# Fitting a Minibinder to an Acetyltransferase Domain

The target is an N-acetyltransferase domain-containing protein. Its binding site is assembled from helices, strands and loops, and mixes hydrophobic side chains with charged residues and exposed backbone.

Target sequence: MIMRSSPVPTFRAATAADIPAVVALVESAYRGESGLRGWTTESHLLDGQRTDARDVGEAIARPDSLVLLAELDGALVSCCHLEKQDGAAYFGMFAVDPSRQTGGIGKQVIAEAERVARERWGVDRMRMTVIVQREELIAFYERRGYARTGQSKPFPYGDERFGIPRRDDLRFEVLEKPLAEVLA

Starting binder: SEEELEDKIDEALEFQYQIDYAIIHGGDAREYLKEIQEKMEEARKEGLPRLFILYLKFYIFILEVSGIPPQ

Computed backbone of the complex, before any changes:
């Protein structure tokens, strides 16, 4: 039984015409510069938010990359970034419009991302990076069929502008889900 | 109801993803502290201790990664 209590969004891949809306969504969801830094190349990090539309545009335009949009009543309410790497798809940049809190949107976005990745790229796995210490978030993804891989990645401690963390045990871990055949 | 609580927990986890993304990419997660406090107060008023504790965990983690001593 589907437990959604809100309208079902429609999904589509972003085009260049969507860049301003995607930038606005990410800015509203991520408060300040935090989310847009994930789109910025290293050369733009010192310049800040002035290059955000360019970086979104590159994510839309690059081969083996796309920005997936979720719309309700013609309004953009959520997005994520998908990228093909090493024979798998990577899920990232998930954002939800805070003025449209719709419980369960994340489940719908990740499910559609999985379908699109298999359809567009023929990949048999979806991957994402999580902070190892986030037990509840990891459990959420485990309920969606993801599993811990044990593959750790270094945490990027180097930006002193935001303080020095009081802990040194932060690690990223890759979660991975085998993708089944797409069902109609 | 249990269904309403699960929806609220899913919403909190969507928010946690965004906070973690900010942390992963060197952003300032402290920008979320005020909103987390508001969510904690809402959960307390509604008598939802699981949701309150979840948001409290978000709050404490941000203090730890931002170099602010936990209370």
């Amino acid at each position: 039984m589907i437990m959604r209590s809100s309208p079902v969004p429609t999904f589509r891949a972003a085009t260049a015409a969507d860049i301003p809306a995607v930038v606005a969504l990410v800015e509203s969801a991520y408060r300040g510069e935090s989310g847009l830094r994930g789109w910025t190349t290293e050369s733009h990090l010192l310049d800040g938010q002035r290059t955000d539309a360019r970086d979104v545009g590159e994510a839309i335009a690059r081969p083996d990359s796309l920005v997936l949009l979720a719309e309700l009543d013609g309004a953009l309410v959520s997005c994520c970034h998908l990228e093909k790497q090493d024979g798998a798809a990577y899920f990232g940049m998930f954002a939800v419009d805070p003025s449209r809190q719709t419980g369960g949107i994340g489940k719908q976005v990740i499910a559609e991302a999985e379908r699109v990745a298999r359809e567009r790229w023929g990949v048999d796995r979806m991957r994402m990076t999580v902070i190892v210490q986030r037990e509840e978030l990891i459990a959420f993804y485990e309920r969606r069929g993801y599993a811990r891989t044990g593959q750790s990645k270094p945490f990027p401690y180097g930006d002193e502008r935001f303080g020095i963390p009081r802990r040194d045990d932060l690690r990223f871990e890759v979660l991975e889900k085998p993708l089944a055949e797409v069902l109609a | 109801s249990e269904e309403e609580l699960e929806d609220k927990i899913d919403e909190a986890l969507e928010f946690q993803y965004q906070i973690d993304y900010a942390i992963i990419h060197g952003g300032d997660a402290r920008e979320y502290l005020k909103e987390i406090q508001e969510k904690m107060e809402e959960a307390r008023k509604e008598g939802l201790p699981r949701l309150f504790i979840l948001y409290l965990k978000f709050y404490i983690f941000i203090l730890e990664v931002s170099g602010i001593p936990p209370q």

The binder has 71 residues. Its first helix lies along the site, flanked by the second and third. Every structure and binding effect described here is computed, and none is measured. Each step tries a mutation on the reference, meaning the best design so far.

## The connecting loop and the first helix

We begin by changing the binder's aspartate 28 to glutamate. In the loop after the first helix, Asp28 touches target Phe162 and hydrogen bonds through its backbone to target Ser34. Predicted binding after the mutation is about the same, so the starting design remains the reference. Glu28 only grazes Ser34, and binder Gln18 and Tyr32 lose hydrogen bonds to the backbone of target Ala29 and Tyr30. The contacts don't explain why these losses cost so little.

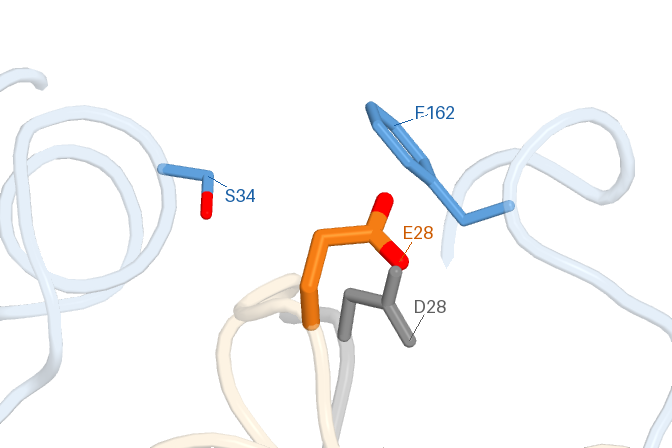
Aspartate 28 (gray) to glutamate (orange), with target Ser34 and Phe162 in blue. In every panel, a dashed line is a polar contact in that particular model; the text follows the consensus of the predictions, so the two can differ.

The next step takes glutamate 14 to tyrosine, on the first helix. Glu14 rests against target Phe94 and Gly106 and hydrogen bonds to the backbone of Ile105 and Gly106. Under this variant, interaction with the target is predicted to be disfavoured. The ring touches Phe94, Val96 and Gly106, but the hydrogen bonds disappear, as does a salt bridge from binder Asp10 to target Lys107. Backbone NH groups at the start of a helix attract negative charge, so this spot probably prefers a carboxylate.

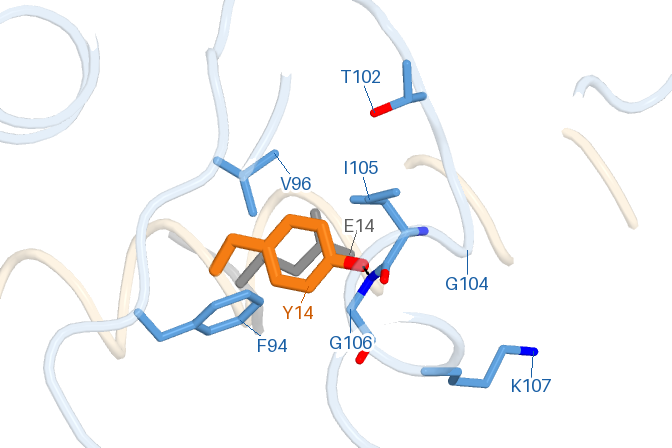
Glutamate 14 to tyrosine, near target Phe94, Val96, Ile105 and Gly106.

## The flanking helices

On the binder's second helix, Tyr32 lies against target Tyr30 and Arg31 and hydrogen bonds to the Tyr30 backbone. If we change tyrosine 32 to leucine, the modelled complex is less stable. Leucine just brushes Arg31, and the binder shifts, picking up contacts that include a salt bridge from its Asp7 to target Lys107. Tyrosine's reach and hydroxyl group may help hold this flank in place.

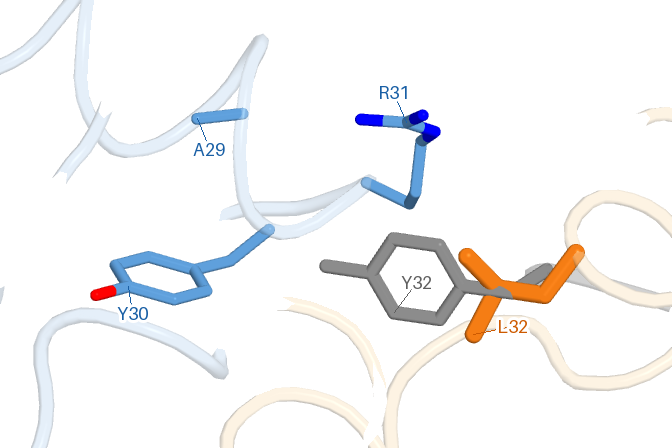
Tyrosine 32 to leucine, beside target Ala29, Tyr30 and Arg31.

On the third helix, the mutation is valine 65 to serine, replacing a side chain that touches target Leu170. Computed binding is weaker. Serine makes only glancing contact with target Pro165, Arg167 and Leu170. A small polar group likely covers the leucine less well, and new contacts elsewhere, such as binder Phe61 with target Gln133, do not appear to compensate.

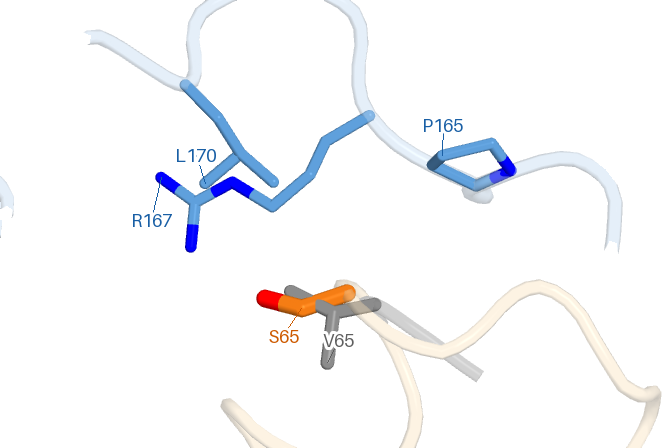
Valine 65 to serine, with target Pro165, Arg167 and Leu170.

## Along the face of the first helix

Binder Gln16 leans on target Arg134, and this step changes glutamine 16 to tyrosine. Interaction is predicted to be strongly disfavoured. The variant cannot be placed reliably on the target, so there are no new contacts to interpret. A rigid ring may be hard to accommodate beside Arg134, though that is only a guess.

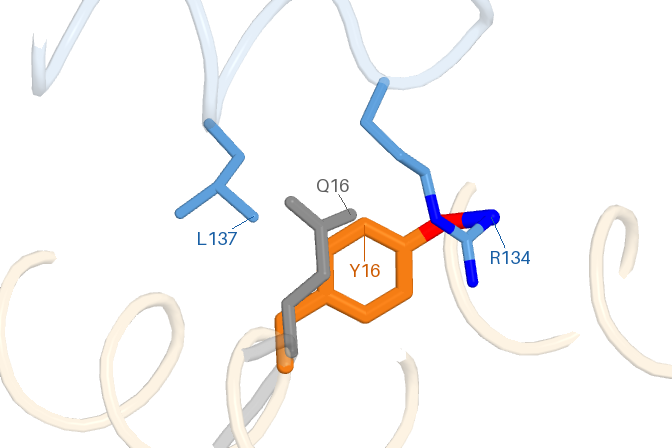
Glutamine 16 to tyrosine, with target Arg134 and Leu137.

Near the end of the same helix, Ile24 sits against target Ile131 and Phe172. With isoleucine 24 changed to alanine, the complex is expected to be more stable, and this design becomes the reference. Alanine keeps the contact with Phe172 and gives up Ile131. Losing a contact doesn't itself explain a gain, but the smaller side chain may let the helix settle more comfortably, and alanine generally suits helices better than isoleucine does.

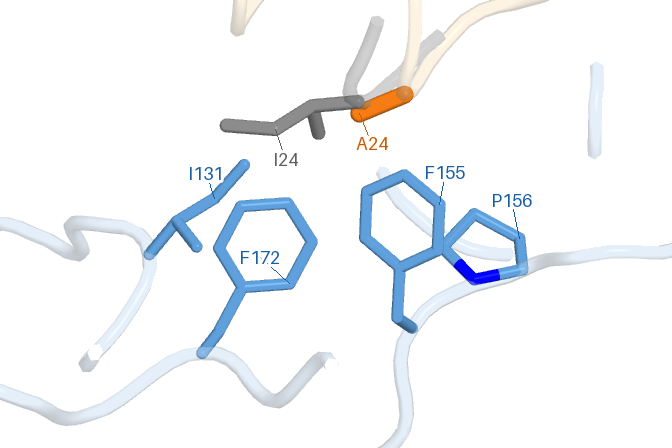
Isoleucine 24 to alanine, among target Ile131, Phe155, Pro156 and Phe172.

With Ala24 carried forward, the next mutation is glutamate 11 to aspartate. Binder Glu11 touches target Gly103 and hydrogen bonds to its backbone. Predicted binding after the change is weaker. Asp11 bonds to the backbone of neighbouring Gly104 instead. Since the charge is unchanged, glutamate's extra length is probably what suits this target loop.

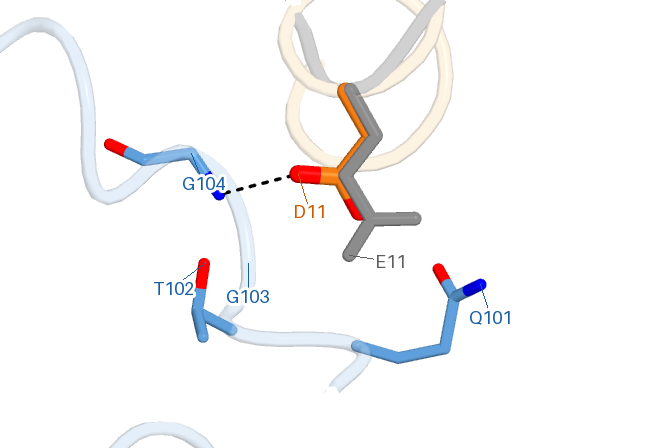
Glutamate 11 to aspartate, beside target Gln101, Thr102, Gly103 and Gly104.

Binder Asp20 contacts target Ile131 and forms a salt bridge with Arg134. Under the mutation of aspartate 20 to phenylalanine, the modelled interaction is heavily disfavoured. The ring touches both residues but cannot form the bridge. Binder Gln16 also loses contact with Arg134, and binder Tyr17 loses its hydrogen bond to the target's Met93 backbone. Hydrophobic contact seems a poor substitute for the charge pair.

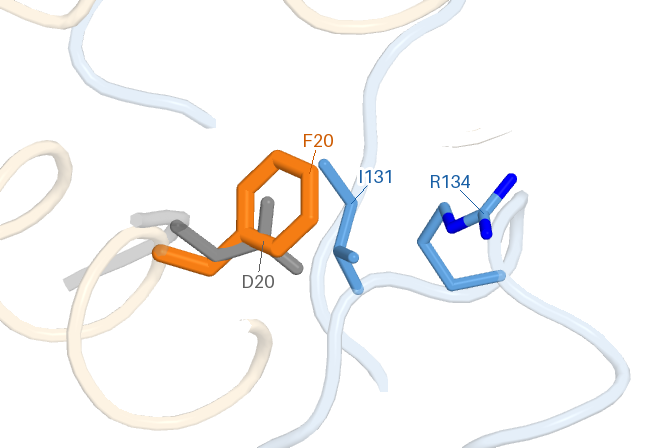
Aspartate 20 to phenylalanine, with target Ile131 and Arg134.

Changing aspartate 20 to asparagine puts a neutral residue of similar size in place of that same partner of Ile131 and Arg134. The complex is predicted to be far less stable. Asn20 hydrogen bonds to the target's Ile131 backbone and touches Ile131 and Leu137, yet the salt bridge is gone. Because bulk hardly changes, this points to the negative charge as the feature that matters.

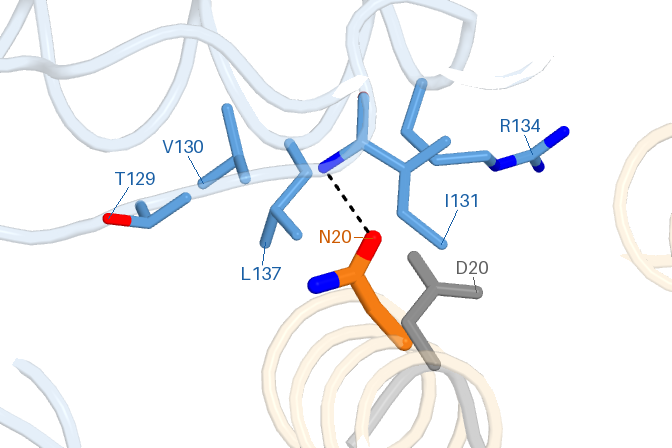
Aspartate 20 to asparagine, near target Ile131, Arg134 and Leu137.

At the tip of the first helix, His25 touches target Gly38. Computed binding after changing histidine 25 to arginine is stronger, and the reference now carries both Ala24 and Arg25. The arginine contacts target Arg37 and Met93 and makes backbone hydrogen bonds with Arg37. Nearby, binder Tyr21 leaves target Tyr30 and Met93 to hydrogen bond with Thr129, while binder Tyr17 loses its bond to Met93. The gain could reflect this rearrangement, or the removal of histidine, as much as arginine's own contacts.

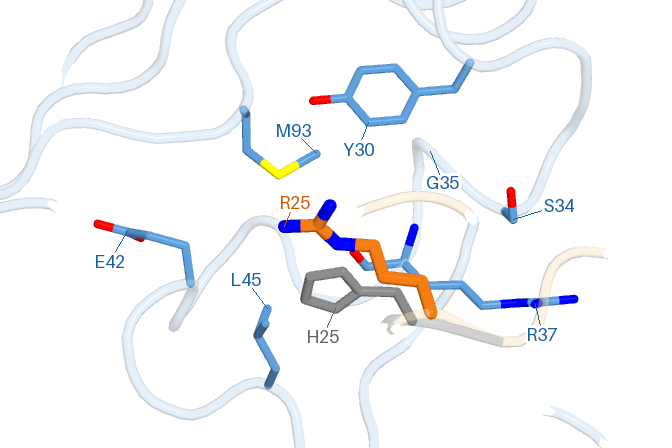
Histidine 25 to arginine, with target residues including Tyr30, Arg37 and Met93.

## The target's exposed backbone and nearby side chains

The next step changes glutamate 14 to alanine. In the current reference, binder Glu14 touches target Phe94 and Val96 and still bonds to the backbone of Ile105 and Gly106. Interaction is expected to be disfavoured. Alanine retains only the Phe94 contact, and binder Arg25 comes away from target Met93. The likely cost is leaving those backbone NH groups without a charged partner.

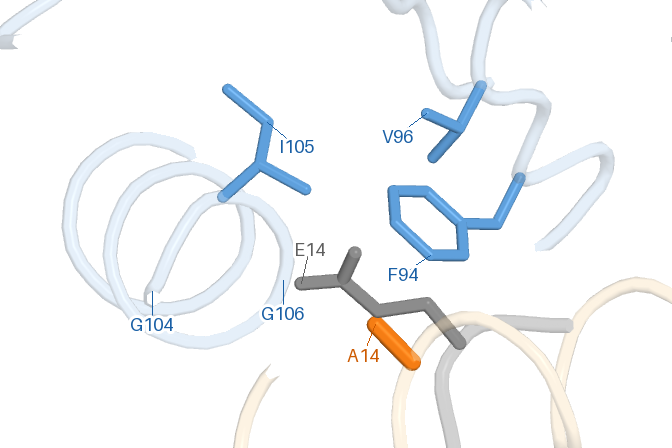
Glutamate 14 to alanine, near target Phe94, Val96, Ile105 and Gly106.

On the binder's second helix, Glu31 scarcely reaches target Arg31. Assuming a change of glutamate 31 to tyrosine, the computed complex is less stable. Tyr31 lies against target Arg31 and Gly32 and hydrogen bonds to the Arg31 backbone, while binder Arg25 loses touch with target Met93. The added contacts don't account for the result; removing a negative charge near Arg31 may play a part.

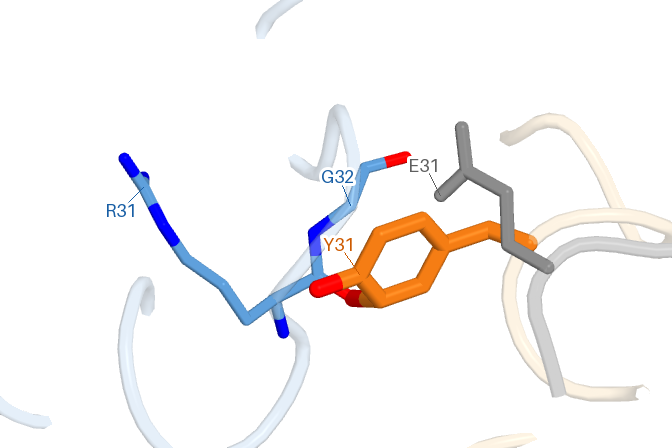
Glutamate 31 to tyrosine, beside target Arg31 and Gly32.

Glutamate 14 to tyrosine now comes up on the binder carrying Ala24 and Arg25, again replacing the carboxylate bonded to target Ile105 and Gly106. Predicted binding is much weaker. This time the tyrosine contacts target Phe94, Val96, Ile105, Gly106 and Phe140, and even hydrogen bonds to the backbone of Gly103 and Gly106. A neutral side chain, however well connected, apparently cannot stand in for the charge at the start of this target helix.

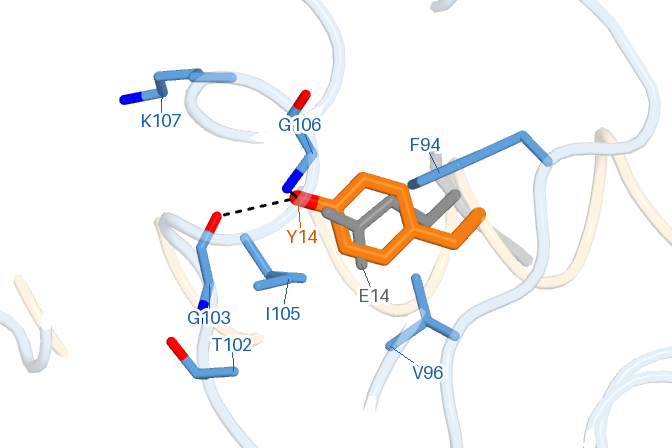
Glutamate 14 to tyrosine, among target Phe94, Val96, Gly103, Ile105 and Gly106.

Next is arginine 25 to asparagine, at the binder position that bonds to target Arg37 and touches Met93. Under this variant, the modelled interaction is essentially unaffected, and the reference keeps Arg25. Asn25 only skims target Ser34 and Gly35, while binder Tyr17 regains its hydrogen bond to the Met93 backbone. That bond may offset the losses, or the earlier gain may have come mostly from replacing histidine. Either way, arginine's particular contacts look dispensable.

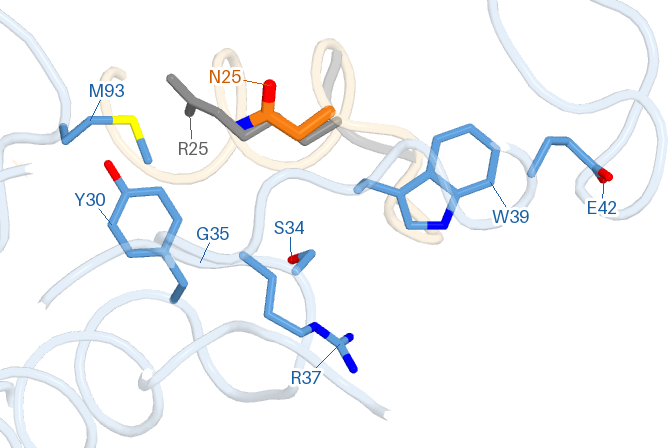
Arginine 25 to asparagine, near target Ser34, Gly35, Arg37 and Met93.

From the first helix, binder Gln18 hydrogen bonds to the backbone of target Ala29 and Val96 and nestles against Ala29, Tyr30 and Ala95. If we change glutamine 18 to asparagine, the complex is predicted to be much less stable. Of those interactions, only contact with Tyr30 survives. The amide is the same but sits on a chain one carbon shorter, probably too short to link the two stretches of target backbone.

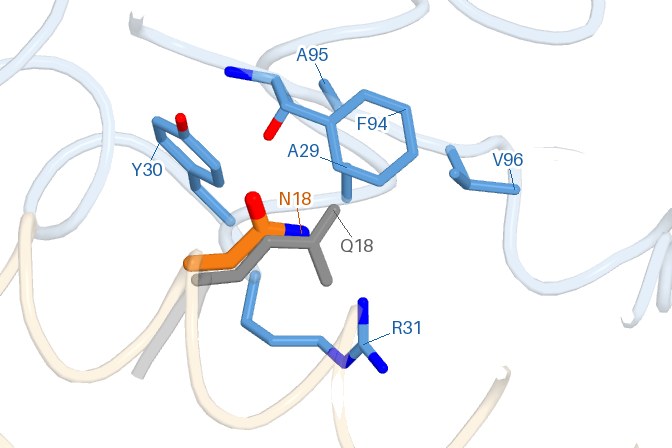
Glutamine 18 to asparagine, with target Ala29, Tyr30, Ala95 and Val96.

Binder Asp20 still touches target Ile131 and pairs with Arg134 when we change aspartate 20 to tryptophan. Computed binding is far weaker. Tryptophan keeps contact with Ile131 but loses the salt bridge, and binder Tyr21 loses its bond to the target's Thr129 backbone. Bulk may contribute, but the missing charge is what this variant shares with phenylalanine and asparagine.

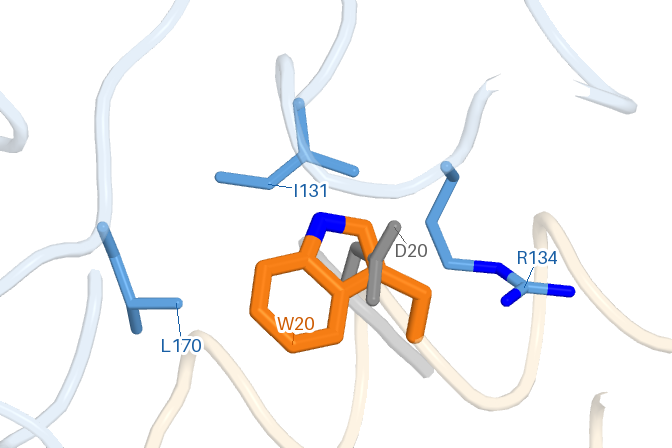
Aspartate 20 to tryptophan, with target Ile131, Arg134 and Leu170.

## The whole interface

The best design carries two mutations, isoleucine 24 to alanine and histidine 25 to arginine. It is predicted to bind far better than the starting design, and its interface is modelled with confidence.

Final binder: SEEELEDKIDEALEFQYQIDYAIARGGDAREYLKEIQEKMEEARKEGLPRLFILYLKFYIFILEVSGIPPQ

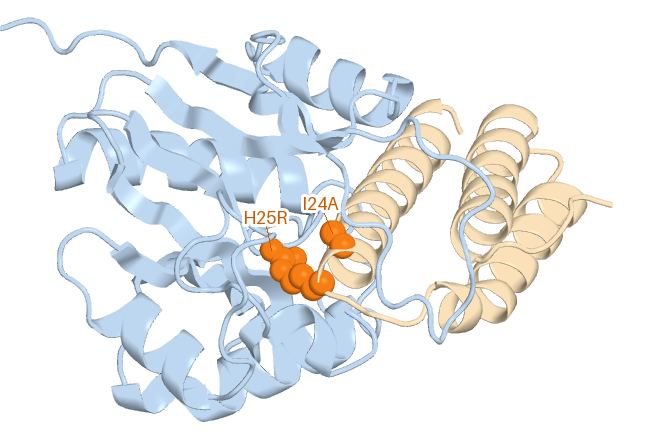
The final complex, with the target pale blue, the binder pale orange, and the changed side chains Ala24 and Arg25 as orange spheres.

The predictions favour a binder whose first helix presents polar groups of a particular charge and length. Asp20 supplies a negative charge for target Arg134, Glu14 offers a carboxylate to the backbone of target Ile105 and Gly106, and Gln18 reaches between target Ala29 and Val96. Glu11 likewise seems to need its full length to meet target Gly103. Toward the tip of the helix, they favour a small alanine over isoleucine at position 24 and arginine over histidine at 25, where asparagine does about as well as arginine.

On the binder's flanks, the predictions favour keeping tyrosine at 32 and a hydrophobic valine at 65, while loop position 28 accepts either acidic residue. They argue against neutralising positions 14 and 20, shortening 11 and 18, or introducing aromatic rings at 14, 16, 20 and 31, even where a ring would touch more of the target.